# Side-chain changes in a minibinder against an ASCH domain-containing protein

The target is an ASCH domain-containing protein from Bacillales.

Target sequence: MTNGIFISIKPPYCKLIKSREKVNEFRSKIPKQPIKYFWVYESAPSSSLKYCAIVGTPVHFPDKVEEVGNGDLSFNEGNSKYTYAYPILKLYELTEAIPLNILKEMYQFSPPQGFAYCARYPELDPYLKNHAQWREVF

Starting binder sequence: MRLEFQKIRISFIKSSKGEYILIYLTYKDIDSKKGTIVIFYQLFVYDKKKGEFVLKYLFSLVRN

Predicted complex (target, then binder):
Amino acid sequence: MTNGIFISIKPPYCKLIKSREKVNEFRSKIPKQPIKYFWVYESAPSSSLKYCAIVGTPVHFPDKVEEVGNGDLSFNEGNSKYTYAYPILKLYELTEAIPLNILKEMYQFSPPQGFAYCARYPELDPYLKNHAQWREVF
Amino acid sequence: MRLEFQKIRISFIKSSKGEYILIYLTYKDIDSKKGTIVIFYQLFVYDKKKGEFVLKYLFSLVRN
Repeated sequence: MTNGIFISIKPPYCKLIKSREKVNEFRSKIPKQPIKYFWVYESAPSSSLKYCAIVGTPVHFPDKVEEVGNGDLSFNEGNSKYTYAYPILKLYELTEAIPLNILKEMYQFSPPQGFAYCARYPELDPYLKNHAQWREVF
Repeated sequence: MRLEFQKIRISFIKSSKGEYILIYLTYKDIDSKKGTIVIFYQLFVYDKKKGEFVLKYLFSLVRN
């Protein structure tokens, strides 16, 4: 799989994703190319890379998502600044989260403000795919 | 907090920026009701002038 991005998600929303209380990741701007997975950097205070989310085809407003959890109703009503919703199909968690200090030292990683293509980090992406250890959350 | 050693993992990582040894020491907090895990990280970086790996970072993260 070569179609992936790095994204930043705040700790409360990561918790909701893990518990399936949040089933879509909402964005106002998305990559032009199809995206199949997210490498998820959990922002402060965690400040670490923690998850891989396998995502489905994004829903573009005014198309609707099933109203299951966090943000779905607001998205469907057009009451959100977000016009795209990526359904989160699978979630994996690193057995050892990678702290920002290590990411910066080894890969010159910067937490993305929107998203960053995996190609921006040509050593980090293959490490996560081929050497990192993961556990399945769902 | 009382920590019970669970495992050690050692990774040798070579990149365009250098050579690294990353050591993960995983402990379980046996006093925690939630099954708290503490991971200590040691990052060694190869120092070409000394011809050896030297410790650069040591810190921990907590996971519930």

All structures and binding effects described here are computed rather than measured.

## I39Y

Judged against the starting sequence, which is the first working design, I39Y confers essentially no change in predicted binding. The change puts a larger, aromatic side chain on the binder's third strand. Neither version can be placed reliably on the target, so there are no contacts to compare. I39 stays.

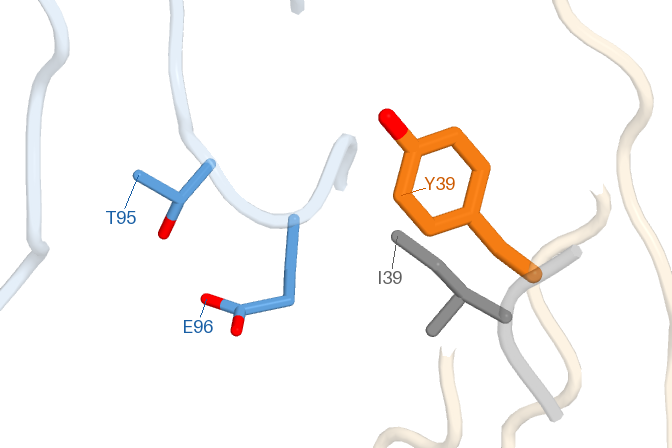
I39Y is shown near target T95 and E96, with the old side chain in gray, the new one in orange and the target's residues in blue. These views use one predicted model apiece and draw its polar contacts as dashes; the text goes by what most predictions agree on, which may be fewer bonds.

## K17Q

The model suggests that K17Q leaves affinity lower than before. Glutamine keeps this binder loop position polar but removes its positive charge. The charge may matter, although the binding mode is too uncertain to identify a partner for it. The change is set aside.

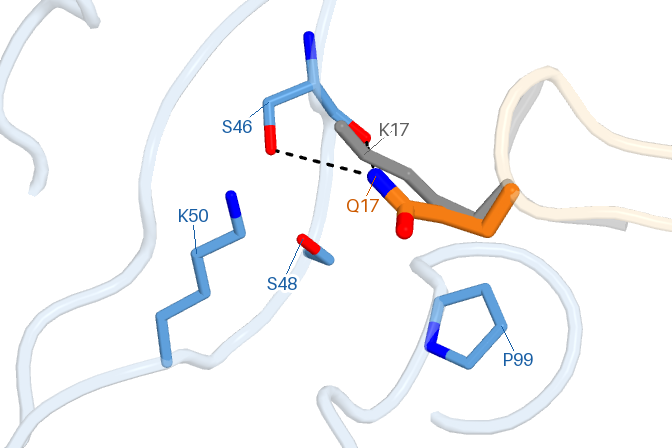
K17Q is shown with target S46, S48, K50 and P99, the old binder being overlaid on the new pose.

## R9K

R9K, on the binder's first strand, hurts predicted binding. Lysine preserves the charge but has a shorter reach and fewer ways to donate hydrogen bonds. With the complex still poorly defined, neither difference can be tied to the loss. R9 is retained.

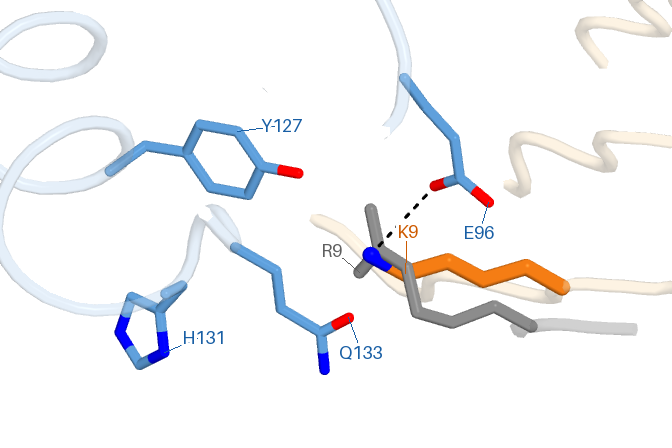
R9K is shown with target E96, Y127, H131 and Q133.

## S16H

S16H is expected to render the binder less potent. A small hydroxyl side chain in the binder's loop gives way to a bulkier imidazole ring. Neither modelled complex is dependable enough to explain the result, and serine stays.

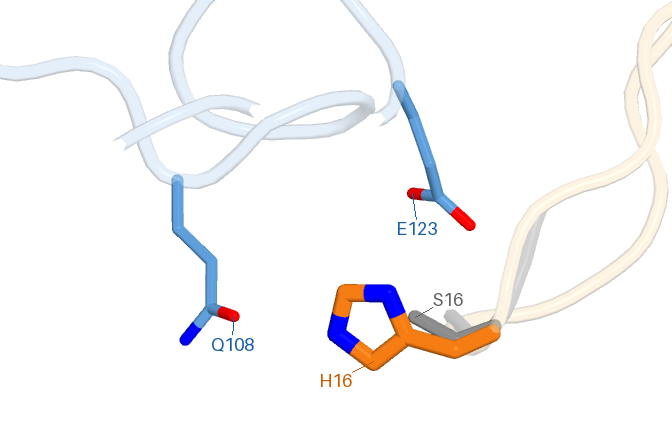
S16H appears beside target Q108 and E123.

## Y57M

Relative to the working design, Y57M confers diminished predicted binding. A flexible thioether chain replaces an aromatic ring on the binder's fourth strand. How either meets the target is unresolved, and the mutant is dropped.

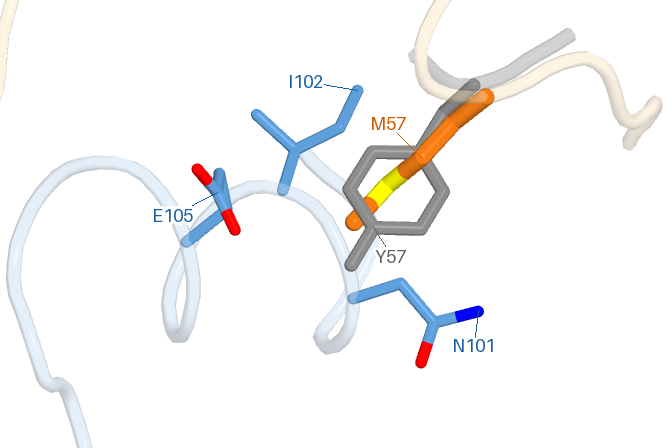
Y57M is shown with target N101, I102 and E105.

## V45L

Computed affinity is lower after V45L. Leucine adds a carbon at this third-strand position and moves the branch point away from the backbone. No trustworthy contacts account for the cost of this conservative change. The binder keeps V45.

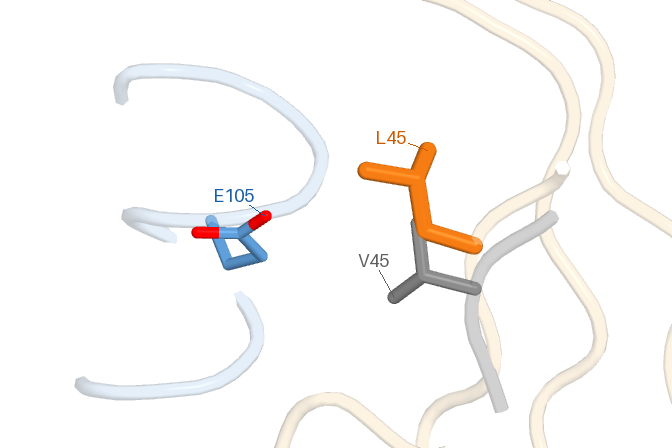
V45L is drawn with target E105.

## Y57F

Y57F hurts binding in the model. The change removes only the hydroxyl from the binder's fourth-strand tyrosine, but the placement of both versions is too doubtful to assign that group a role. The starting sequence remains the working design.

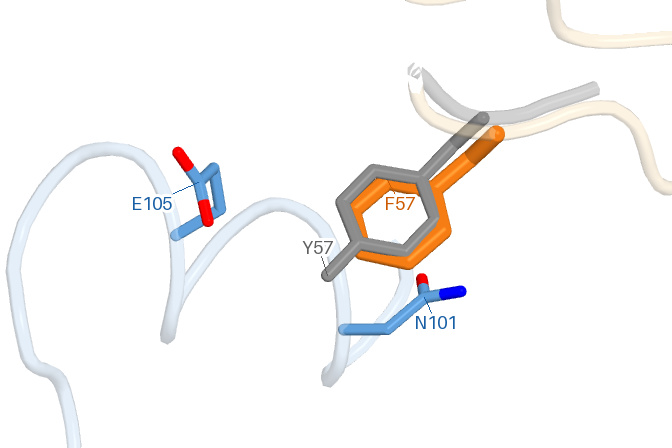
Y57F appears with target N101 and E105.

## K17R

K17R is predicted to render the binder more potent. The binder now takes up a well-defined position, in which its loop arginine hydrogen-bonds to the backbone of target E105 and lies against target E105, M106, Y107 and Q108.

Charge alone is unlikely to explain the gain, since lysine is also positive. The order of arginine, then lysine, then glutamine suggests that a cation helps and that the broad, flat guanidinium group adds useful hydrogen bonding and packing at this helix end. K17R enters the working design.

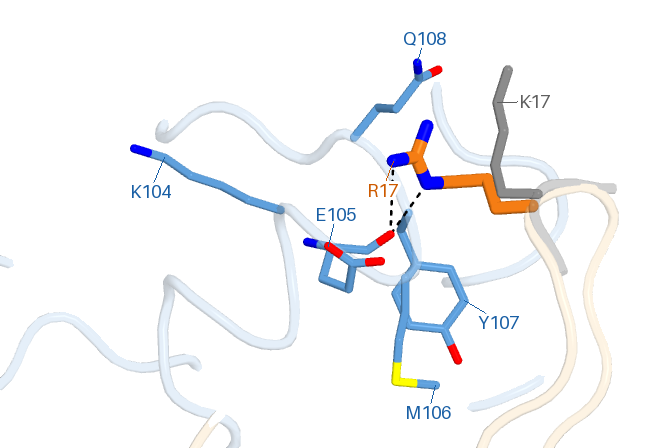
K17R is shown with target K104, E105, M106, Y107 and Q108.

## Y57I

Judged against the working design, Y57I confers greatly improved predicted binding. Tyrosine on the fourth strand touches only target E105, whereas isoleucine also meets N101 and I102 of the same helix. Elsewhere, binder L43 gains contact with target M106, and binder F59 loses contact with target I102.

A compact, β-branched side chain probably fits this helical surface more closely. Hydrophobicity alone seems insufficient, because methionine and phenylalanine both fare worse than tyrosine, although those mutants lack R17 and are not strictly comparable. Y57I is carried forward.

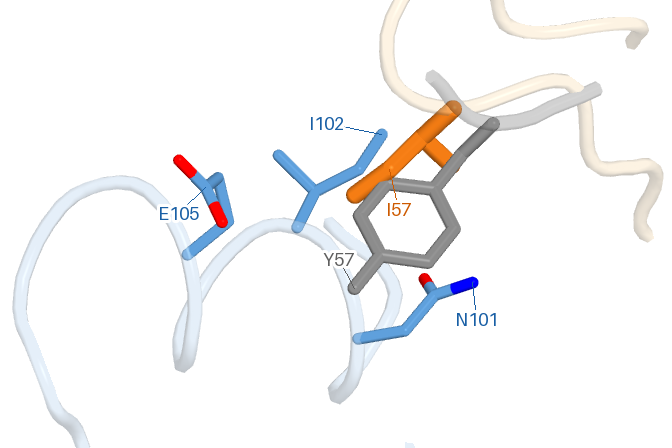
Y57I is drawn with target N101, I102 and E105.

## Y24I

The model suggests that Y24I leaves affinity about where it was. Either side chain rests against target E96 from the binder's second strand, so this contact apparently needs neither a ring nor a hydroxyl. Binder L22 loses its contact with target I102 at no evident net cost. Y24 stays.

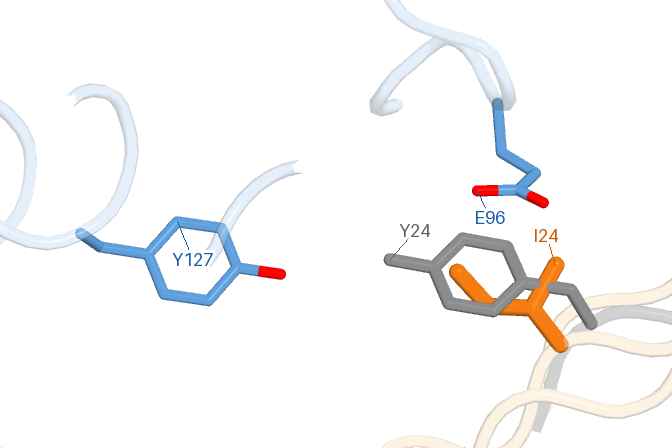
Y24I is shown with target E96 and Y127.

## I13M

I13M hurts computed binding. Both isoleucine and methionine reach from the first strand to target M106 and Y127, so the contacts themselves do not explain the loss. One possibility is that the more flexible methionine gives up more freedom to make the same interactions. I13 is retained.

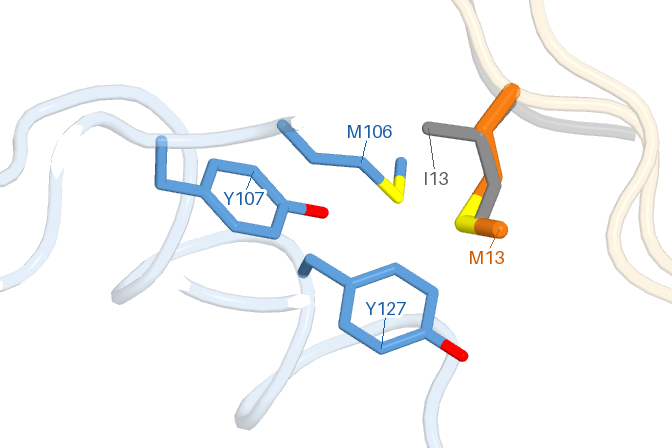
I13M appears with target M106, Y107 and Y127.

## K56V

K56V is expected to render the binder far less potent. The fourth-strand lysine lies along target E105 and forms a salt bridge with it, while the short, uncharged valine makes no lasting contact with the target.

Since other binder side chains crowd around this glutamate, removing its countercharge may leave a partly buried carboxylate poorly compensated. That would account for the size of the penalty. K56 stays.

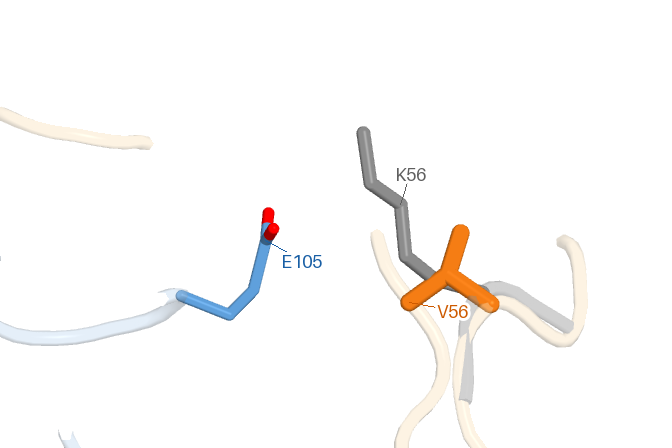
K56V is drawn with target E105.

## S15T

Compared with the working design, S15T confers improved predicted binding. Serine on the first strand only grazes target M106 and E123. Threonine hydrogen-bonds to the backbone of target M106 and sits against target Y107.

The added methyl group plausibly supplies packing surface while holding the hydroxyl in a bonding orientation. S15T joins K17R and Y57I in the working design.

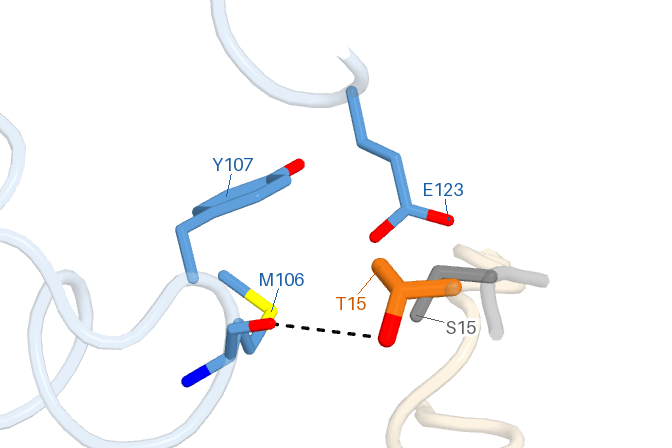
S15T is shown with target M106, Y107 and E123.

## F59A

The model suggests that F59A leaves affinity higher than before. Phenylalanine on the fourth strand contacts target P99 and N101, and alanine keeps only P99. New interactions appear elsewhere, however: binder R17 forms a salt bridge with target E105, binder L43 reaches target I102, and binder L61 meets target S48.

The ring may act as a spacer whose removal lets the surrounding sheet settle onto the target. A side chain can thus make contacts of its own and still be too large for its site. F59A is carried forward.

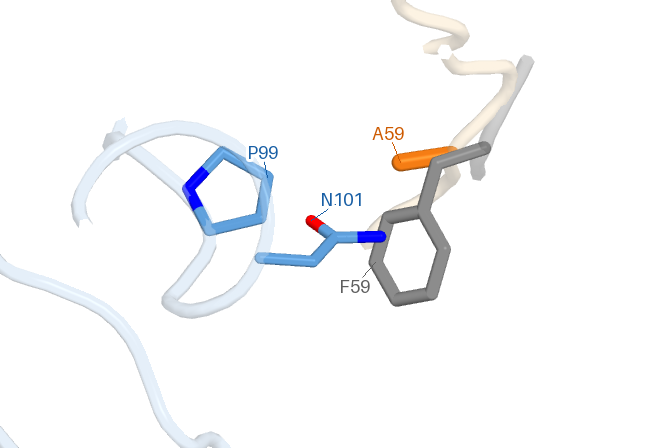
F59A appears beside target P99 and N101.

## Y24I alongside T15 and A59

Evaluated in this newer background, Y24I neither helps nor hurts predicted binding appreciably. Isoleucine again preserves the second-strand contact with target E96, and binder L22 again parts from target I102. The tolerance therefore holds in both backgrounds, and the working design keeps tyrosine.

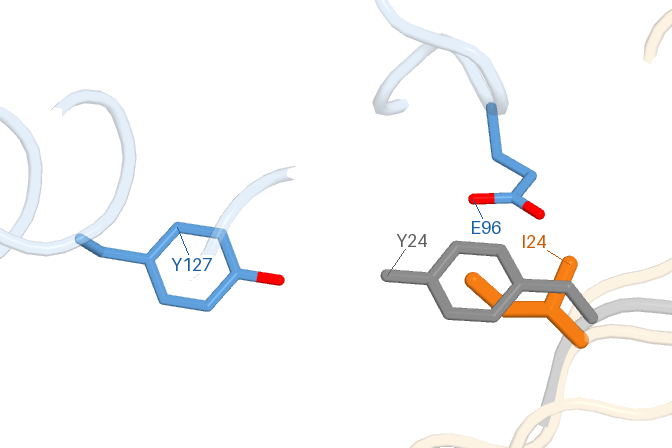
Y24I is drawn with target E96 and Y127.

## L58E

L58E renders the binder neither more nor less potent in the model. Leucine and glutamate alike only brush target N101. Side chains alternate between the faces of a strand, so with binder residues 57 and 59 facing the target, residue 58 probably points mostly away, where a charge can stay solvated. Binder R9 loses its packing against target E96 without a clear penalty. L58 is kept.

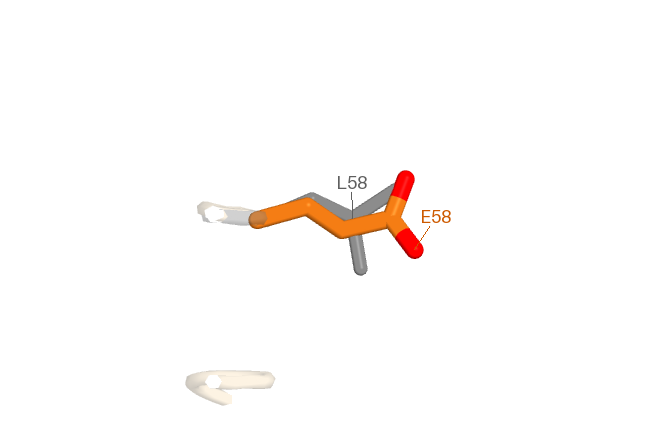
L58E is shown with no target residue near enough to be drawn.

## V45K

Judged against the working design, V45K confers no real change in predicted binding. Valine on the third strand has no persistent target contact. Lysine reaches target E105 and forms a salt bridge, but binder K56 loses its own bridge to that residue.

The lysines appear to compete for the same carboxylate, so that one ion pair simply replaces another. The change is not adopted.

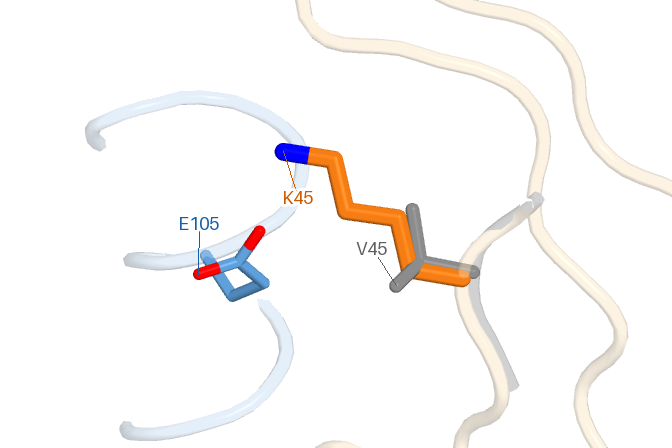
V45K appears with target E105.

## L61K

Modelled affinity falls with L61K. Leucine on the fourth strand nestles against target S48, A97 and P99. Lysine retains only P99 from this patch and adds a hydrogen bond to the backbone of target S46. The binder also loses the salt bridge from R17 to target E105, the contact of L43 with target I102, and that of A59 with target P99.

The new hydrogen bond seems a poor exchange for leucine's nonpolar packing, and the distant losses suggest a shift in how the binder sits. L61 stays.

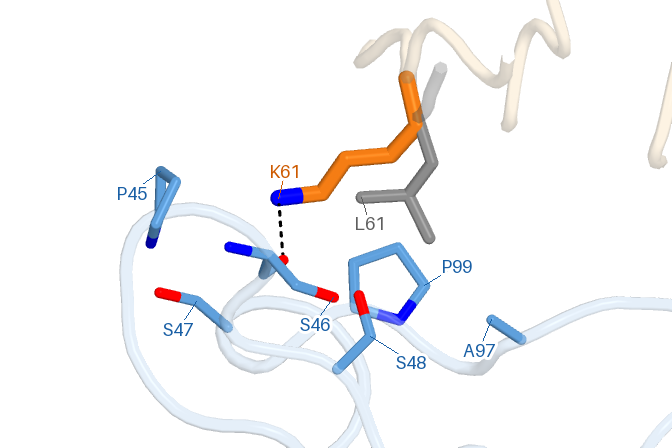
L61K is shown with target P45, S46, S47, S48, A97 and P99.

## R9Y

R9Y hurts predicted binding. The first-strand arginine contacts target E96 and Q133 and forms a salt bridge with E96, whereas tyrosine keeps only the packing against E96. Binder Y41 moves its hydrogen bond from the backbone of target A97 to target N101, and binder Y24 takes over the bond to A97. Binder I39 loses contact with target E96, and binder R17 loses its bridge to target E105.

The missing charge probably contributes. Yet lysine is also inferior here in the starting background, which suggests that arginine's reach or shape matters too. R9 is retained.

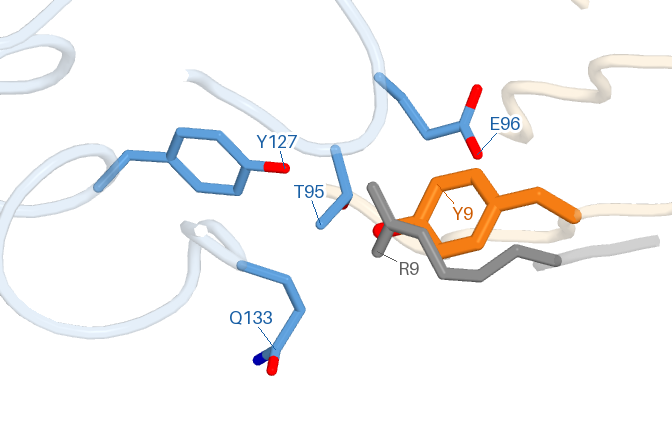
R9Y is drawn with target T95, E96, Y127 and Q133.

## K17R, Y57I, S15T and F59A together

The best design of the series carries these four changes. Its predicted binding is far better than that of the start, and its modelled interface is well defined.

Final binder sequence: MRLEFQKIRISFIKTSRGEYILIYLTYKDIDSKKGTIVIFYQLFVYDKKKGEFVLKILASLVRN

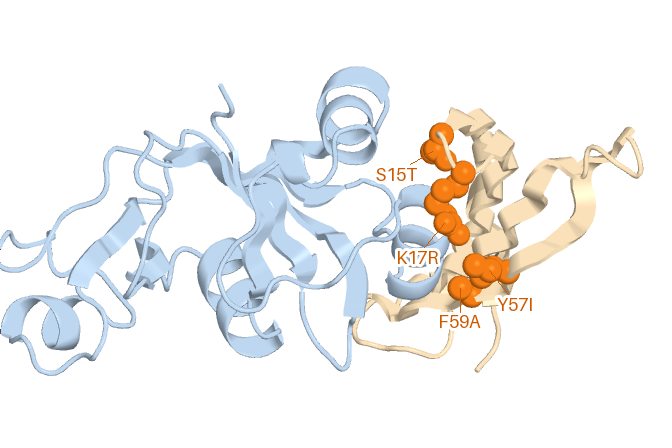
The whole final complex is shown with the target in pale blue, the binder in pale orange and the side chains that differ from the start as orange spheres.

## What the target asks of a binder

The predictions favor a sheet that lays compact nonpolar side chains over the target surface from P99 to M106. On the binder, this means isoleucine at 57 against the target helix, isoleucine at 13 against target M106 and Y127, a small residue at 59 over target P99, and leucine at 61 beside it. Binder L22, Y41 and L43 complete this surface, although they are not varied.

They also favor positive partners for the target's glutamates: binder K56 and R17 for E105, and binder R9, accompanied by the untested K7, for E96. Binder T15 and R17 add hydrogen bonds to the target backbone, as do the untested Y20, Y41 and R63. Binder S16, which bonds to target E123 in the final model, is preferred to histidine in the starting background.

Binder positions 24, 45 and 58 allow some latitude, though leucine at 45 is disfavored in the starting sequence. The predictions argue most strongly against losing the lysine at 56. They also discourage replacing the arginines at 9 and 17, or placing an aromatic ring at 57 or 59, methionine at 13, or lysine at 61.